# Designing a minibinder for a Pseudomonas type 1 fimbrial protein

Our target is a type 1 fimbrial protein from Pseudomonas: MNRTYLVLAAATSAFVMSAAQASDGTINFSGQLTAQTCTTSVNGTSNVGTVTLPTFSIASLASAGATVGATNFTINLSGCQGTIATAAAIFEAGAGVDPTTQNIRNTGNATGVQLQLLDSNGAVIKAGDTSQTANTARTAVTGATAVLPYAVQYVASAATTAGTVVGSVTYSINYQ

We start from this 72-residue minibinder: DDEEEDEELEELNRKFQEELRKYEEEFDKLLGGKYLIIFQGPPDVEDPEEYEEWQRQMFENFKKLLEEYKKQ

Modelled complex:
Amino acid sequence: MNRTYLVLAAATSAFVMSAAQASDGTINFSGQLTAQTCTTSVNGTSNVGTVTLPTFSIASLASAGATVGATNFTINLSGCQGTIATAAAIFEAGAGVDPTTQNIRNTGNATGVQLQLLDSNGAVIKAGDTSQTANTARTAVTGATAVLPYAVQYVASAATTAGTVVGSVTYSINYQ
Amino acid sequence: DDEEEDEELEELNRKFQEELRKYEEEFDKLLGGKYLIIFQGPPDVEDPEEYEEWQRQMFENFKKLLEEYKKQ
Repeated sequence: MNRTYLVLAAATSAFVMSAAQASDGTINFSGQLTAQTCTTSVNGTSNVGTVTLPTFSIASLASAGATVGATNFTINLSGCQGTIATAAAIFEAGAGVDPTTQNIRNTGNATGVQLQLLDSNGAVIKAGDTSQTANTARTAVTGATAVLPYAVQYVASAATTAGTVVGSVTYSINYQ
Repeated sequence: DDEEEDEELEELNRKFQEELRKYEEEFDKLLGGKYLIIFQGPPDVEDPEEYEEWQRQMFENFKKLLEEYKKQ
């Protein structure tokens, strides 16, 4: 019972609820998804998930593809419910993500720069791409907790100009 | 003098943290708690005027982010 409607809150951007049905939209068959949920926090804090990057030099970002300033952060899982062996974050498409580059957009006034996510192996995470479920390094969940390690860095999408860099991205957790 | 600048920088930081908390509440209401905000840190120069300008730019960008999410 409680597990059924937990789907709603998290489902999240996927909007994929099992619908169902010979009866109403929800048919008495009611495909019940097994809810696997954890409380999440960035860097283990209760406040907004902020990550602060060091100031960069334009010389470090002279051409497309250049990167600098990789900064670690974690997404901490706690109070996990259900049977979960591993977890990884899925960084979602949306207003904060450039669908062409699959990096996080800069809303600041520096030009030619975006923010790129890395998994624990240093592999690039393509924000908004469904391949994340197969490709992003996973973390074992033990004792109803896990610490998911990531990084974010500046990446040049073109020749850069100096200025401010600010971006954001939403995420969900893929449990397995 | 150094003491006056240190006090000014400390007060600016306190104001920044207070205002950031207000934006955190707005992001939480809009996005529901699973998001990252990523931004460059303050300049290395300990000039209060430069630090205050950086703060203004950050908040302007947080406002832009909120507006972008409201449109999606």

Let's look at the site. The binder lays its strand, residues 35 to 40, between two target stretches, G49 to L53 and V165 to Y171, hydrogen bonding to both backbones. Its first helix sits by the target's V48 and T170, and its second runs past the target's V166, T107 and A95.

Nothing here is measured: the structures and the effects on binding are all computed. Each round makes several replacements in the best design so far, which I call the reference.

## The strand and its flanking helices

We begin with L31Q/M58W, one replacement in each helix. L31 rests on the target's T170, and M58 on its T164 and V166. If you make L31Q/M58W in this binder, predicted binding goes down sharply. Q31 has no lasting contact, and W58 keeps only V166. Lost packing is a plausible cause.

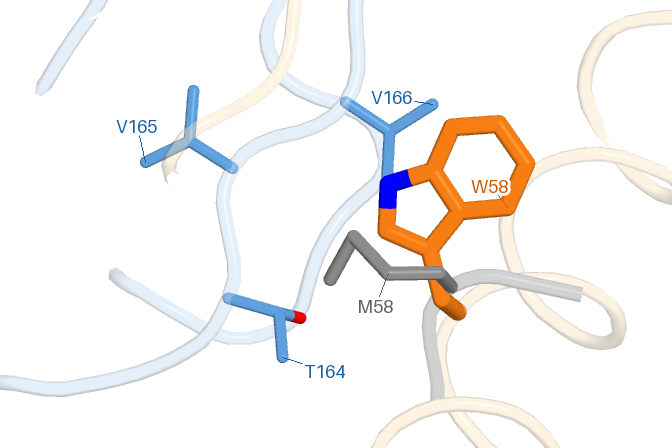
M58W beside target T164, V165 and V166, with the old side chain gray, the new one orange and the target residues blue. Here and below, any dashes link polar atoms that lie close in one sampled model; only those that persist from model to model count as bonds in the text.

Round two is F39I/Q40M/F62M. On the strand, F39 touches target T50, T52 and V166, while Q40 meets T164 and V165. From the second helix, F62 also leans on V166. With these replacements, affinity is expected to increase, so this becomes the reference. I39 keeps the same partners, M62 only grazes V166, and M40 settles against the target's T55, F56, Y154 and V165. Methionine probably suits that largely nonpolar patch better than glutamine, though we cannot separate the three contributions.

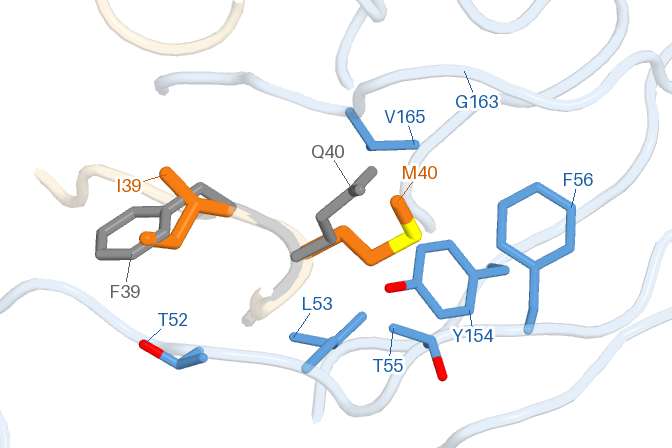
Q40M and F39I among target T52, T55, F56, Y154 and V165.

Next comes I38T/M40I/E68W. I38 reaches the target's L53, L115 and V152, M40 occupies the patch we just met, and E68, on the second helix, skims target A95. This mutant should bind far less avidly than the reference. It cannot be placed reliably on the target, so we have no new contacts to read. A polar threonine among those hydrophobic residues may be part of the trouble.

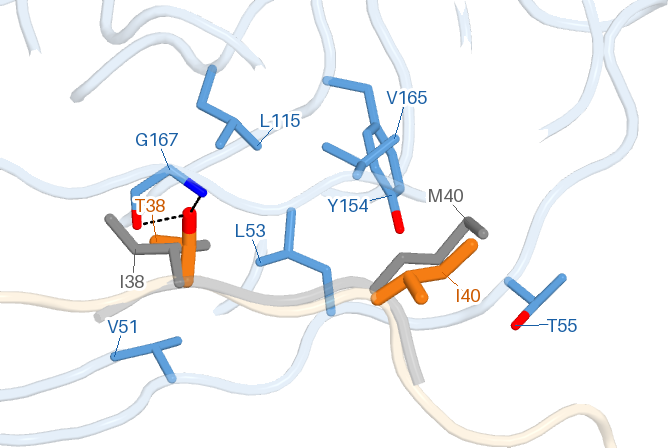
I38T and M40I with target L53, T55, L115 and Y154.

Round four, E24P/W54F/Q72W, leaves the strand alone. E24 touches target V48 and hydrogen bonds to T50, W54 brushes T164, and the terminal Q72 bonds to the backbone of A95. Put simply, the trio is predicted to make the binder stick much less tightly. F54 now lies against T164 and W72 against target G94 and A95, but both hydrogen bonds are gone. Proline may also disturb the first helix.

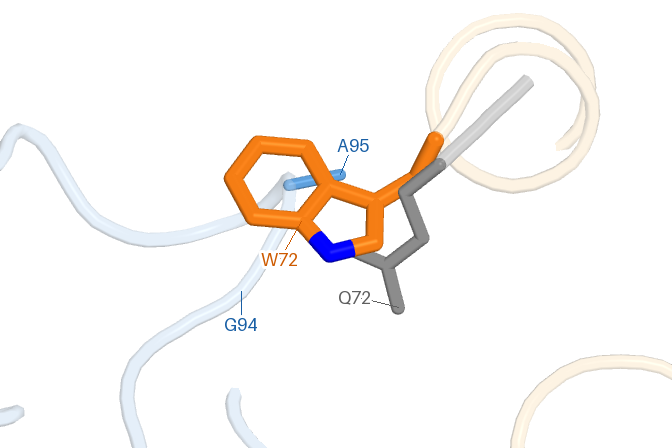
Q72W next to target G94 and A95.

Now take I38G/N61E. I38 holds its hydrophobic cluster, while N61, on the second helix, contacts target T107, G108, T164 and V166. Modelled affinity following I38G/N61E decreases relative to the reference. G38 still pairs with the backbone of target G167, and E61 retains only V166. Glycine presumably leaves a cavity where isoleucine sits in the reference.

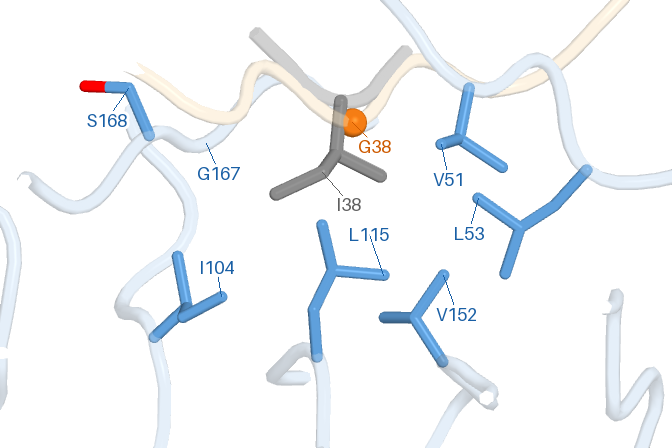
I38G with target L53, L115, V152 and G167.

Round six is M40I/L65K. M40 lies by target F56 and Y154, and L65, on the second helix, covers T107, G167 and S168. If you make this pair, computed binding drops steeply. K65 hydrogen bonds to T107, but the binder shifts: I40 takes over the target partners T50 to L53 from position 39, and binder K34 lets go of target Y171. The strand seems to slip out of register.

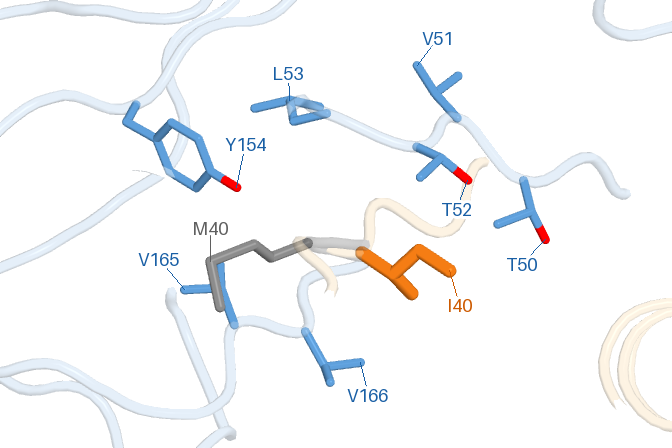
M40I with target T50, T52, L53 and Y154.

Then we have L20Y/L36W/N61H. L20, on the first helix, touches target T50; L36 touches V42, F73 and V169; and N61 sits by the T107 loop. The mutant should bind much less avidly than the reference. Y20 hydrogen bonds to T50, H61 loses T107, and W36 spreads as far as target I75 and Y171. More contact need not mean a better fit, and tryptophan may be too bulky here.

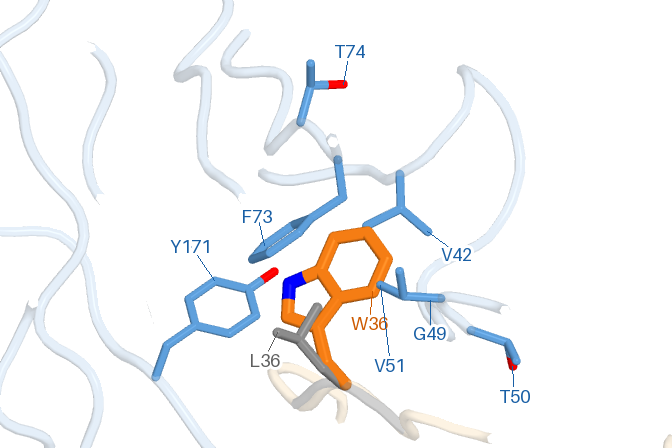
L36W among target V42, V51, F73 and Y171.

## The second helix and the strand's outer face

Round eight is L65Y/Q72I. L65 lies over target T107, G167 and S168, and Q72 holds A95. Put simply, we expect this pair to make the binder stick far less tightly. Y65 adds target G96, V166 and a hydrogen bond to the S168 backbone, while I72 finds no stable partner. Crowding at 65 or the lost terminal bond could be responsible.

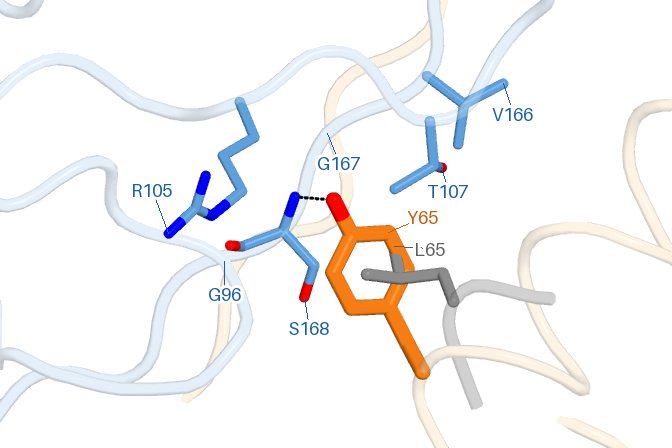
L65Y beside target G96, T107, V166 and S168.

Consider K34I/I39M/P43S. K34 pairs with target Y171, I39 rests on T50, T52 and V166, and P43, in the loop after the strand, hardly reaches T55. Predicted affinity following these replacements falls far below that of the reference. I34 keeps Y171, S43 meets T55, and M39 loses V166. That loss may matter, but such modest contact changes do not explain so large a drop.

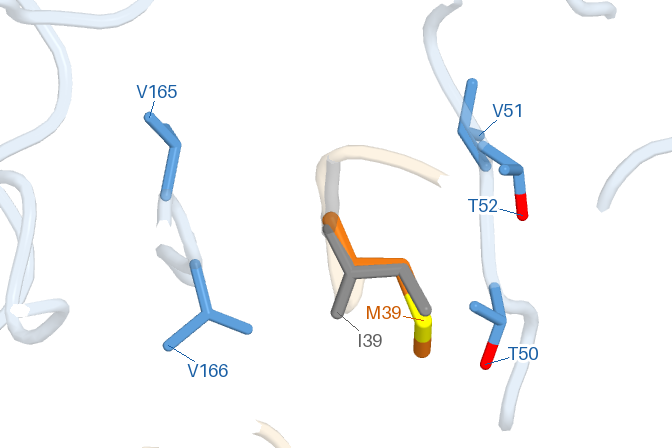
I39M with target T50, T52 and V166.

Round ten, E68R/Y69I, changes the end of the second helix. E68 only brushes target A95, whereas Y69 lies against A95 and S168 and bonds to the S168 backbone. If you make E68R/Y69I, modelled binding goes down a long way. R68 merely grazes target T107, and I69 scarcely reaches S168. Isoleucine probably cannot cover the surface that the ring does.

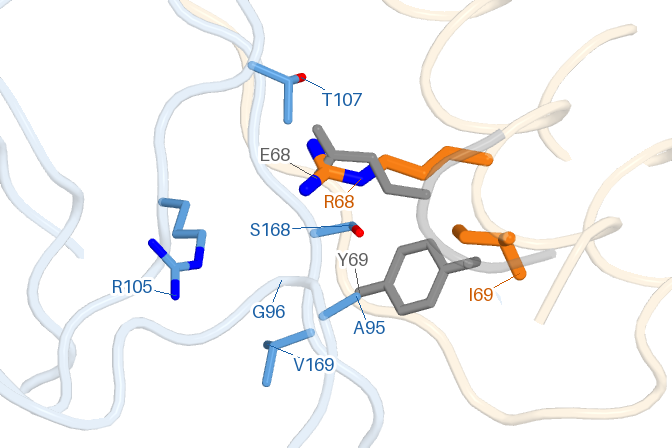
Y69I and E68R near target A95, T107 and S168.

## Along the groove

Next is L36E/I37L/Y69F. L36 faces target V42, F73 and V169; I37 touches T50 and pairs with G49 and V51; and Y69 covers A95 and S168. In the event of these replacements, predicted affinity stays about where it is, and we keep the reference. E36 packs only against F73, and L37 loses the G49 bond. F69 gives up its hydrogen bond but keeps its packing and adds target G96. This suggests that the ring matters more than the hydroxyl, and that position 36 tolerates polarity.

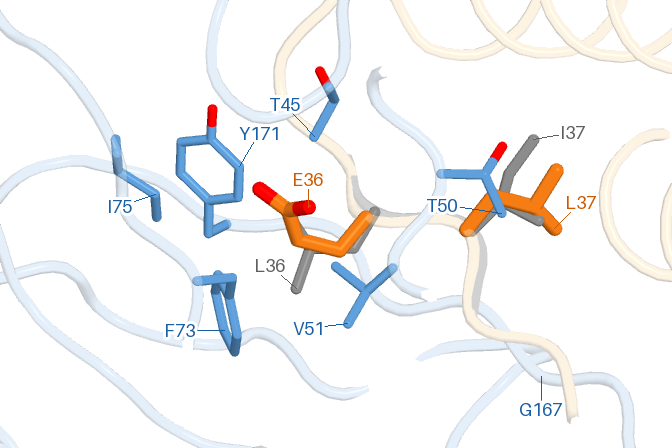
L36E and I37L with target T50, V51 and F73.

Round twelve brings K34R/I38V. K34 sits on target Y171, and I38 among L53, L115 and V152. This mutant should bind about as well as the reference, which stays unchanged. Both new residues keep the old partners, so the similar chemistry of arginine and valine appears sufficient.

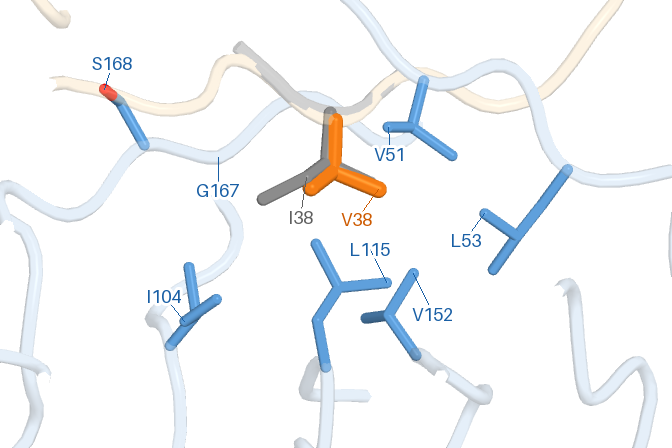
I38V among target L53, L115 and V152.

Now three neighbours change together, I38F/I39T/M40Y. Their main target partners are L115 and V152 for I38, T50 and T52 for I39, and F56 and Y154 for M40. Put simply, the binder is predicted to stick much less tightly. F38 reaches additional target residues, including F73 and I104, but T39 loses its packing and Y40 leaves its patch, touching only T164 and V165. The rings may be too large for the groove, although threonine could share the blame.

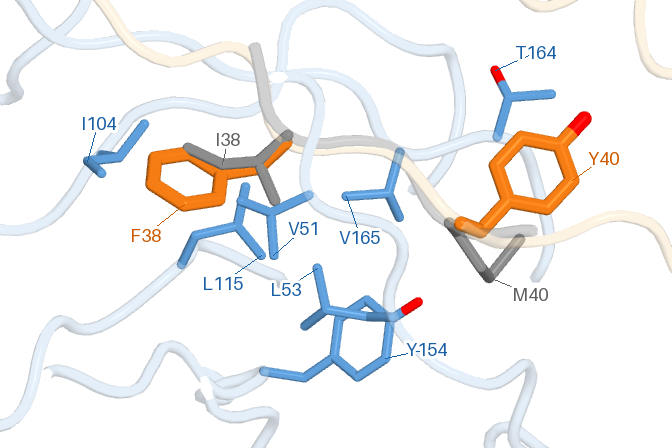
I38F and M40Y with target I104, L115, Y154 and T164.

Round fourteen is F27I/I39R. F27, on the first helix, skims target S168, and I39 spans T50, T52 and V166. Computed affinity following this pair decreases greatly against the reference. I27 has no regular partner, R39 loses T52, and binder M40 parts from target F56. A long, charged side chain probably fits this threonine and valine surface poorly.

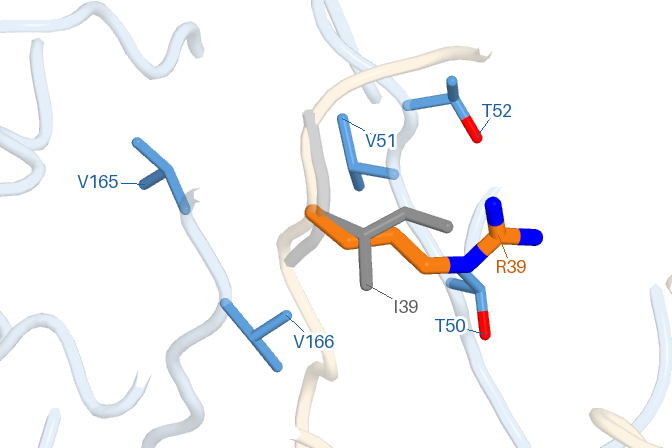
I39R beside target T50, T52 and V166.

Round fifteen is L36T/N61G. L36 contacts target V42, F73 and V169, and N61 contacts T107, G108, T164 and V166. If you make L36T/N61G, predicted binding goes up, and this becomes the reference. T36 keeps V42 and its backbone pairing, and adds a hydrogen bond to the backbone of target G49. G61 retains just a backbone bond to T107. The new bond may help, or glycine may ease the helix's fit; we cannot tell which.

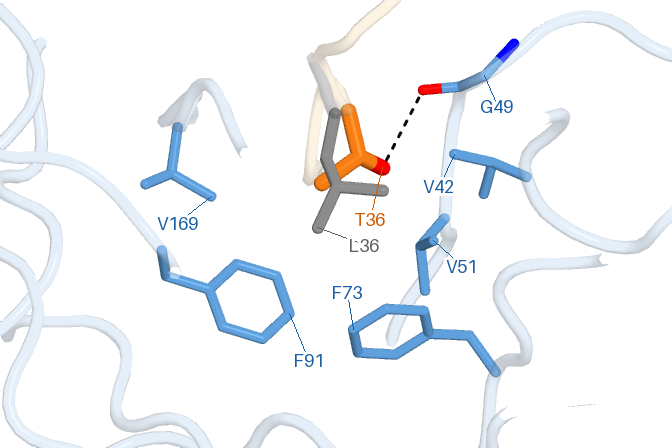
L36T with target V42, G49, F73 and V169.

## The whole interface

The best design overall carries L36T/F39I/Q40M/N61G/F62M, from rounds two and fifteen. It is predicted to bind better than the start, and its interface is modelled with confidence.

Here is its sequence: DDEEEDEELEELNRKFQEELRKYEEEFDKLLGGKYTIIIMGPPDVEDPEEYEEWQRQMFEGMKKLLEEYKKQ

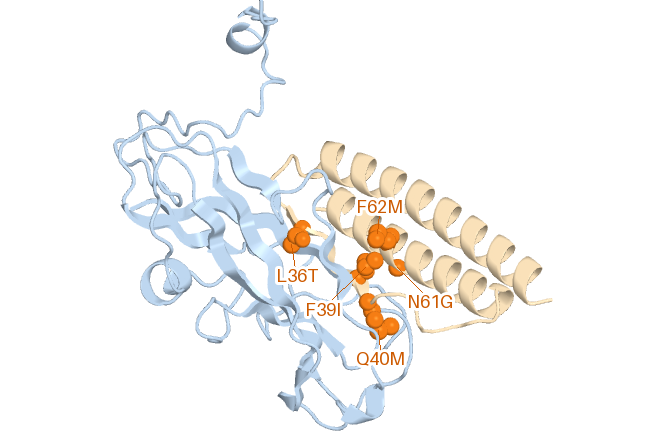
The final complex, with the target pale blue, the binder pale orange and the side chains that differ from the start as orange spheres.

So what does this target want? Replacements always come in groups here, so each preference is an inference. The predictions favor a binder whose residues 34 to 41 pair, in register, with the target backbone on both sides. Along that stretch they favor threonine at 36, isoleucine or valine at 38 for the target's L115 and V152, isoleucine at 39, and a flexible, nonpolar methionine at 40 reaching target Y154.

Beyond the strand, they favor glycine at 61 alongside T36, leucine at 65, an aromatic ring at 69 and a hydrogen-bonding glutamine at 72. They disfavor designs with large rings at 36, 38 or 40, glycine at 38, polar residues at 38 or 39, isoleucine at 40, or proline at 24. Above all, they favor side chains that fit the groove over those that simply touch more of it.